Scientist: The target is a DUF3990 domain-containing protein from the Bacillus cereus group.

Target sequence: MKINLYHRASKEKAESIMKNGFRLPDESGRWGKGIYFATTDNWQISSFGDTVIKAVVDSSDILSRKYELIARDYDLDLEEPEGYTHMDEFVTRILRYKGIAIDYENNEYEDIEVCIYDTSVLLGIQILSCG

Starting minibinder: SDGLTPEQKMARVLRYSKARLLRVVKRDPGASAATYAQAQRIAESNDAKVVAAGLRKLIRDNPQLTQPLKDVLAYIAYRLE

Co-folded model of the target and the binder:
């Protein structure tokens, strides 16, 4: 099943992405070194910029989990300094997925966060809107 | 950045890995008392590669462990290798 992913950036950053593709960051975010998306075009994330980039990914490439089940099943100690910041290695090396989708269960559309660890799985990259 | 050498970082990883190993094995519904005793013997080593090899053997010797536990043990071994 194909799922839509939305990423907000400045106009300059978005143009670079369209020309050069997404580049994996050197710094780890909350769920590891990856590109962060939402499954909805949520106005609350507009603080990252006013340009929206849409991509498509096959759900078979993505480990989808409710937040509480991730912590329980994989013994994530979120109070340890490195608890979840190595999630990219765990998901890609051990579980053999290319990204993770985290359902925080607070709002069915706005709390689904997706981190992509392998940019080759991103299809149909396009600028959806400019501000 | 934190002032730790690579050796000090590995020692920290090993310390956390032993605590995590014993915690996760103790509460796994597929783990027997013998499984936990094997994990305790693995945790006695201060050699990261010996611990990693022991974890790989623990997984092989205990097919009844849950898949989430096997995944965590494999990741711990990966970090120590």
């Amino acid at each position: 099943m194909k799922i839509n992913l939305y990423h907000r950036a400045s106009k300059e950053k978005a143009e670079s992405i369209m020309k050069n593709g997404f580049r994996l960051p050197d710094e780890s975010g909350r769920w590891g070194k990856g590109i962060y998306f939402a499954t909805t075009d949520n106005w609350q994330i507009s603080s990252f910029g006013d340009t929206v980039i849409k991509a498509v990914v096959d759900s078979s490439d993505i480990l989808s989990r409710k937040y509480e089940l991730i912590a329980r099943d994989y013994d994530l100690d979120l109070e340890e300094p490195e608890g979840y910041t190595h999630m990219d290695e765990f998901v890609t090396r051990i579980l053999r997925y290319k990204g993770i989708a985290i359902d925080y269960e607070n709002n069915e559309y706005e709390d689904i966060e997706v981190c992509i660890y392998d940019t080759s799985v991103l299809l149909g990259i396009q600028i959806l809107s400019c501000g | 950045s934190d002032g730790l050498t690579p050796e000090q970082k590995m020692a920290r990883v090993l310390r956390y890995s032993k605590a995590r190993l014993l915690r996760v094995v103790k509460r796994d519904p597929g783990a027997s008392a013998a499984t936990y005793a094997q994990a305790q013997r693995i945790a006695e080593s201060n050699d990261a590669k010996v611990v990693a090899a022991g974890l790989r053997k623990l997984i092989r010797d205990n097919p009844q462990l849950t898949q989430p536990l096997k995944d965590v043990l494999a990741y711990i071994a990966y970090r120590l290798e």

All structures and changes in binding here come from computation on predicted interfaces, not from measurement.

What does D71R do in the binder's fourth helix?

Colleague: Predicted binding is far weaker. Asp71 lies against the target's Phe90, Ile94 and Leu95, and with arginine the binder cannot be reliably placed. A long, positive side chain may fit that hydrophobic patch poorly.

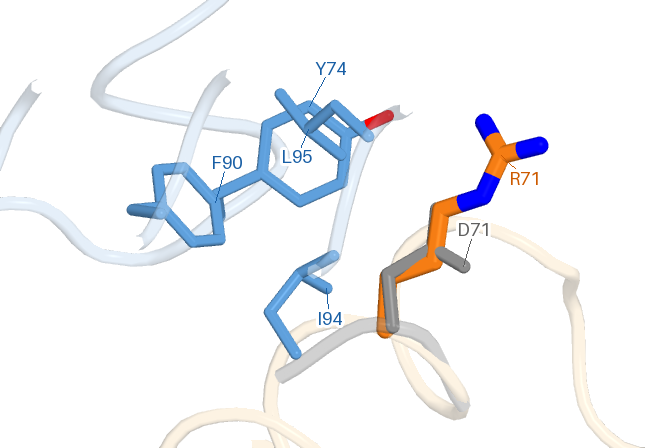
D71R beside target Tyr74, Phe90, Ile94 and Leu95, with the old side chain gray, the new one orange and target residues blue. Dashes in these pictures mark polar contacts in a single prediction; only those that persist from model to model count as bonds in the text.

Scientist: What about Y16R, A31G, P68K and R79L together?

Colleague: The calculation strongly disfavors this mutant and leaves its position uncertain. Originally, Tyr16 grazes target Glu80, Pro68 meets target Asp73, and Arg79 forms a salt bridge with target Glu82, while Ala31, in a loop, has no steady contact. No one change can be blamed.

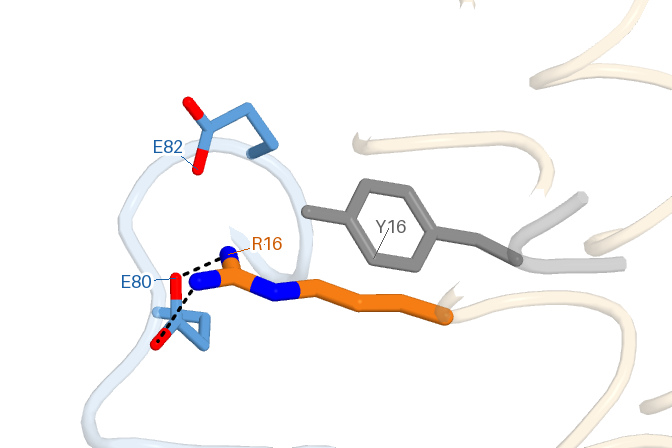
Y16R with target Glu80 and Glu82.

Scientist: And Y16W, R20K, P68I and Y75R?

Colleague: That mutant is far inferior by the score, with no dependable binding arrangement. Besides Tyr16 and Pro68, it replaces Arg20, which holds the target's Asp75 and Tyr74 backbone, and Tyr75, which covers target Phe90 and Ile94. Both contacting helices change at once, obscuring the cause.

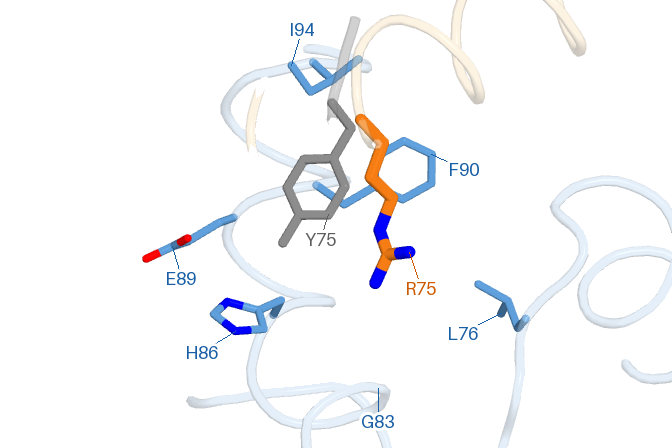
Y75R among target Leu76, Gly83, His86, Glu89, Phe90 and Ile94.

Scientist: How does Y75H fare alone?

Colleague: It is predicted to stabilize the complex and becomes the best design so far. Histidine keeps tyrosine's contacts with target Phe90 and Ile94 and adds a hydrogen bond to target Glu89. A compact polar ring seems to suit this border between hydrophobic and acidic surface. Elsewhere, binder Asp71 reaches target Tyr74, though binder Arg20 loses its salt bridge.

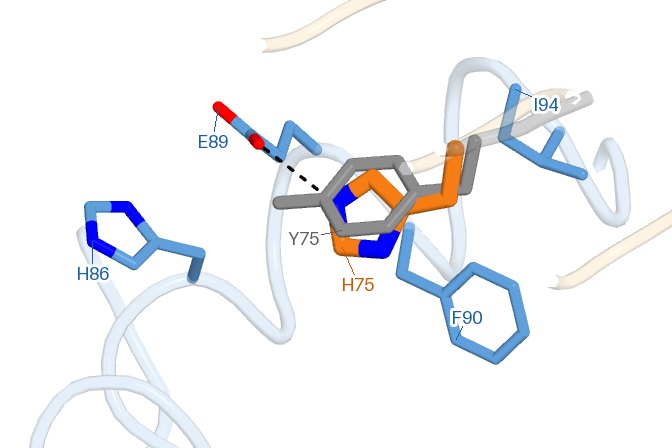
Y75H with target His86, Glu89, Phe90 and Ile94.

Scientist: Keeping His75, what comes of D2E, R27K, I76L and Y78M?

Colleague: Predicted binding is stronger, so all four carry forward. Met78 retains tyrosine's contacts with target Glu89 and Arg93 and adds Ile94, perhaps because a flexible chain follows that surface better. Lys27 preserves a salt bridge to target Asp75, and binder positions 2 and 76 make no lasting contact.

Binder Arg20 also regains its bridge to target Asp75 but loses a hydrogen bond to that residue's backbone, while Arg79 gains one to the backbone of target Glu82. The credit belongs to the set.

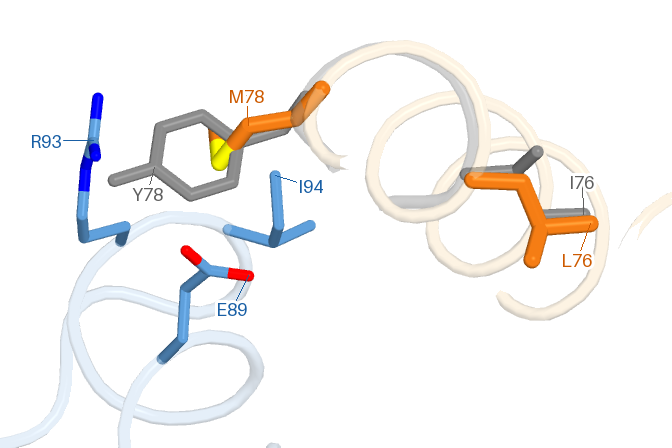
Y78M and I76L, shown with target Glu89, Arg93 and Ile94.

Scientist: What happens with R12H, R20Q, A74L and R79L?

Colleague: They are heavily disfavored by the calculation, and no clear complex emerges. Arg12 and Ala74 only brush the target, whereas Arg20 and Arg79 pair with its Asp75 and Glu82. Losing those two charges is a plausible cause, though neither is isolated.

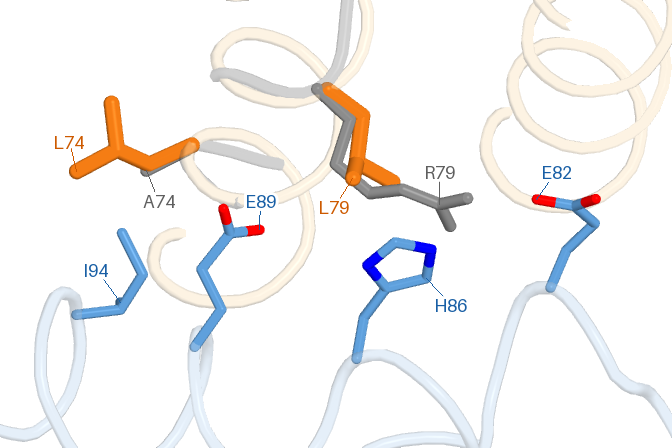
R79L and A74L laid onto the earlier design's pose, with target Glu82, His86, Glu89 and Ile94.

Scientist: And Q8E with A19K, both in the first helix?

Colleague: This pair is superior by the score and joins the best design so far. Ala19 has no steady partner, but lysine reaches target Glu80 to form a salt bridge. Position 8 makes no stable contact either way, so the bridge is the likelier explanation, although the changes come together.

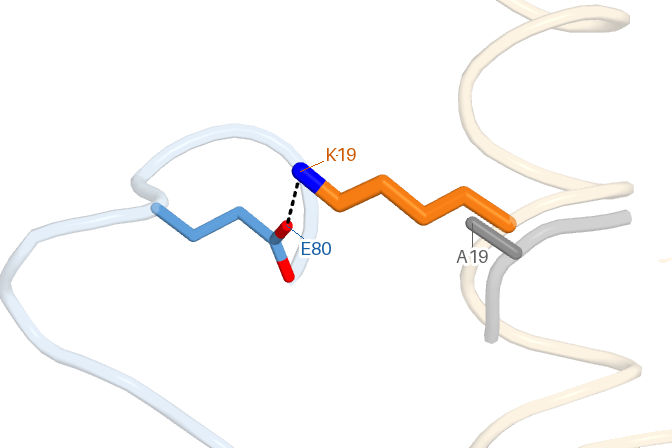
A19K with target Glu80.

Scientist: On that design, what do Y16R and R79L do?

Colleague: Predicted binding becomes much weaker. Tyr16 rests against target Glu80 and Glu82 and hydrogen-bonds to the Gly83 backbone; arginine substitutes salt bridges to both glutamates. Leu79 still touches target His86 but gives up Glu82. Binder Lys19 also loses its bridge, and His75 its hydrogen bond. New charge pairs apparently cannot make up for the lost network.

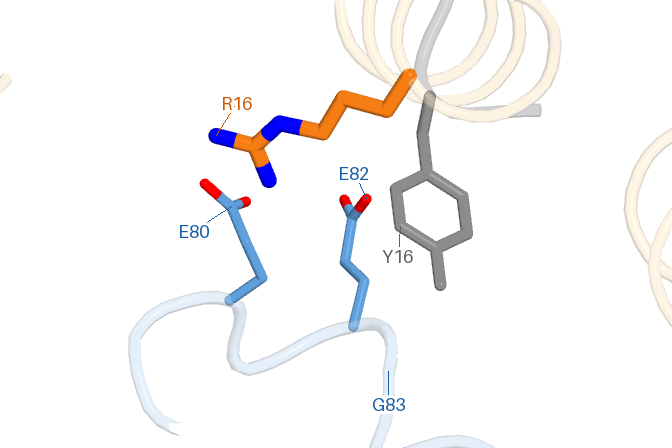
Y16R beside target Glu80, Glu82 and Gly83.

Scientist: How about K27R and D71A?

Colleague: The mutant is inferior by the score. Arg27 keeps the bridge to target Asp75, while Ala71 touches target Tyr74 and Phe90 but no longer Ile94 or Leu95. Shortening position 71 may cost useful packing, but contacts shift elsewhere too: target Glu80 trades binder Lys19 for Arg79.

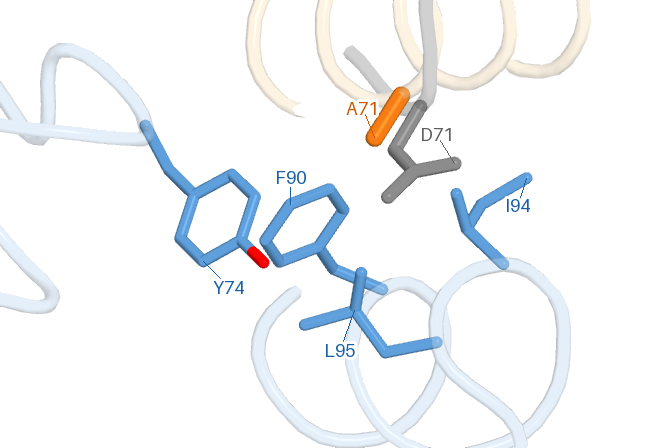
D71A with target Tyr74, Phe90, Ile94 and Leu95.

Scientist: What does R79W do by itself?

Colleague: It is predicted to destabilize the complex greatly. Tryptophan still lies against target Glu82 and His86, but arginine's salt bridge and backbone hydrogen bond to Glu82 vanish. Bulk alone seems a poor substitute beside this acidic residue.

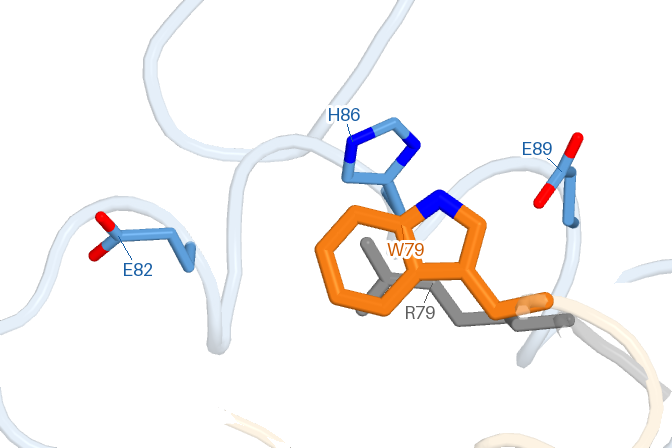
R79W with target Glu82, His86 and Glu89.

Scientist: And R20Y?

Colleague: The calculation disfavors it sharply and finds no trustworthy placement. Arg20 both pairs with target Asp75 and hydrogen-bonds to the target's Tyr74 backbone. A neutral, rigid ring probably cannot do both jobs.

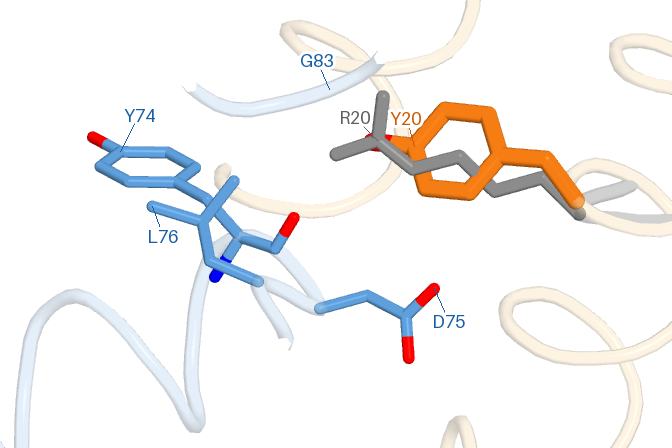
R20Y laid onto the earlier design's pose, with target Tyr74, Asp75, Leu76 and Gly83.

Scientist: What follows from Y16I, V24T, K27S and D71E?

Colleague: Far weaker predicted binding, with the complex unresolved. Isoleucine cannot supply Tyr16's hydrogen bond, Val24 and Lys27 are both partners of target Asp75, and glutamate lengthens a charged side chain at the hydrophobic patch. Any of these could contribute.

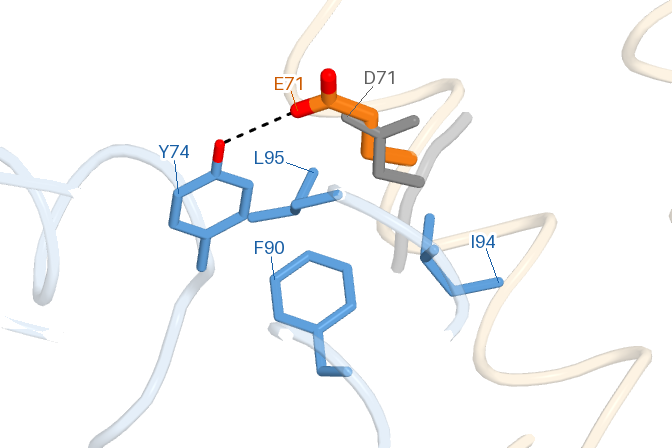
D71E with target Tyr74, Phe90, Ile94 and Leu95.

Scientist: What about P68I alone, in the fourth helix?

Colleague: By the score it is far inferior. Isoleucine touches target Asp73 and Tyr74 just as proline does, so local contacts don't explain it. Binder Arg20 loses its salt bridge while Lys27 gains a hydrogen bond to the backbone of target Arg72, suggesting that proline helps set how the binder sits.

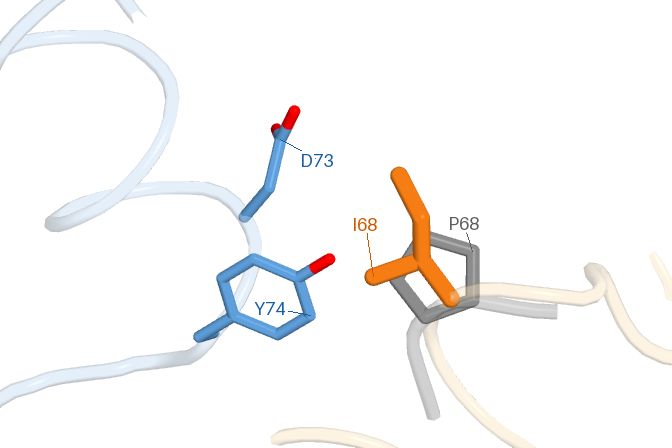
P68I with target Asp73 and Tyr74.

Scientist: And H75N?

Colleague: A large destabilization is predicted. His75 contacts target His86, Glu89, Phe90 and Ile94, hydrogen-bonding to Glu89, whereas asparagine keeps only Phe90. Polarity without the ring's reach and shape appears insufficient.

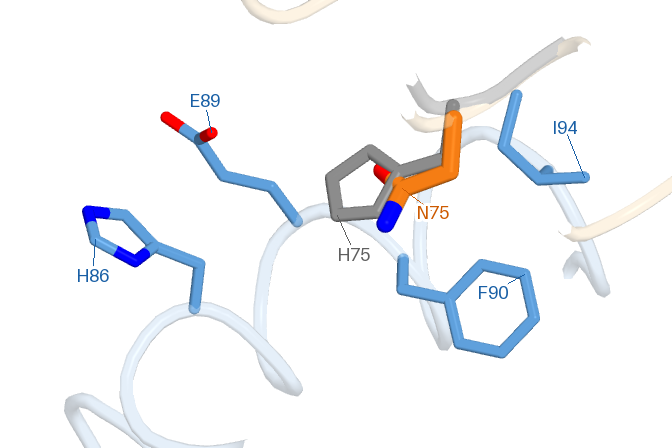
H75N with target His86, Glu89, Phe90 and Ile94.

Scientist: How do M10R, K19R, L69A and H75G fare?

Colleague: They are disfavored by the calculation. Arg19 preserves the bridge to target Glu80, and positions 10 and 69 have no regular target partner. Gly75 only skims target Phe90 and Ile94, so the missing ring is the likely cost. The contacts don't explain why the setback is milder than with asparagine.

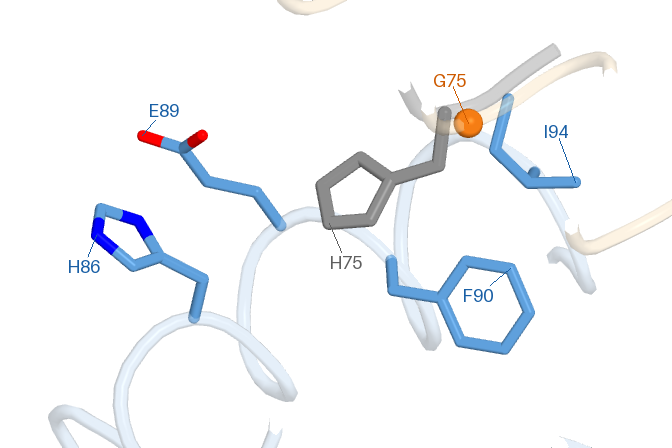
H75G with target His86, Glu89, Phe90 and Ile94.

Scientist: What about R23K with A74I?

Colleague: Predicted binding is much weaker, and the binder's placement is uncertain. Arg23 bridges both Asp75 and Glu80 on the target, which lysine may not manage. Alternatively, isoleucine may crowd the spot where Ala74 lightly meets target Ile94.

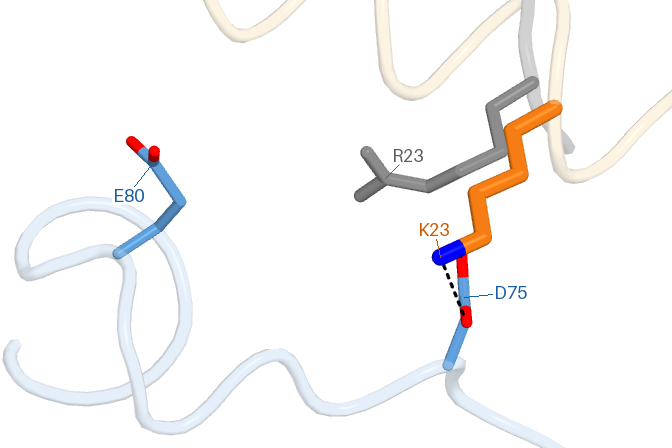
R23K with target Asp75 and Glu80.

Scientist: And R20V with H75L?

Colleague: The calculation strongly disfavors the pair, giving no reliable complex. Neither hydrophobic replacement can reproduce Arg20's bridge to target Asp75 or His75's hydrogen bond to target Glu89, though their separate costs are unknown.

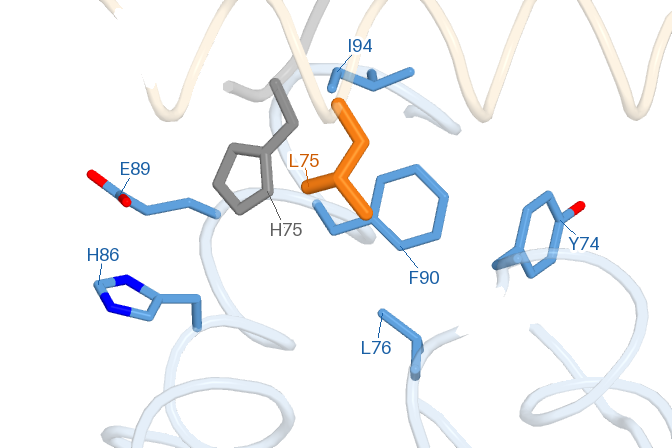
H75L among target Tyr74, Leu76, His86, Glu89, Phe90 and Ile94.

Scientist: Which design is best overall?

Colleague: The one carrying D2E, Q8E, A19K, R27K, Y75H, I76L and Y78M. Its interface is confidently modelled, and predicted binding is far stronger than at the start.

Final sequence: SEGLTPEEKMARVLRYSKKRLLRVVKKDPGASAATYAQAQRIAESNDAKVVAAGLRKLIRDNPQLTQPLKDVLAHLAMRLE

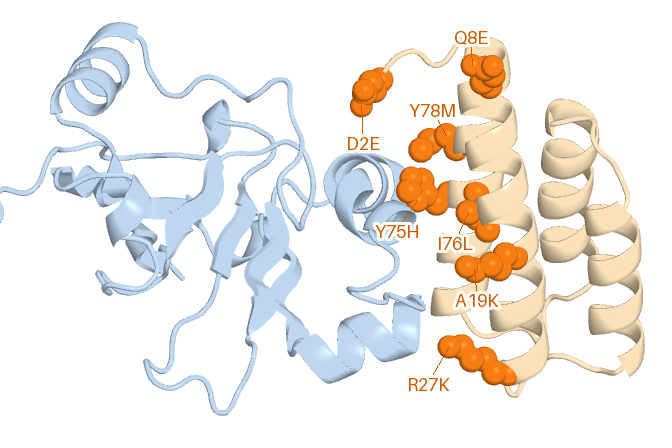
The final complex, with the target pale blue, the binder pale orange and side chains that differ from the start as orange spheres.

Scientist: So what does this target want from a binder?

Colleague: The predictions favor a positive first helix facing the target's acidic loop residues Asp75 and Glu80: arginines at 20 and 23, and lysines at 19 and 27. Beside them, Val24 supplies packing, and Tyr16 offers a ring and a hydrogen bond to the target's backbone.

On the fourth helix, they favor Pro68 and Val72 against target Tyr74, and Asp71, His75 and flexible Met78 around the patch containing target Phe90 and Ile94. His75, a small ring that hydrogen-bonds to target Glu89, is the only gain shown by a lone change. Arg79 provides the charge that pairs with target Glu82.

They argue against neutral replacements for Arg20 or Arg79, arginine at 71, isoleucine at 68 and removing the ring at 75. Keeping a residue in contact, or adding a salt bridge, may not help if the surrounding polar interactions are lost.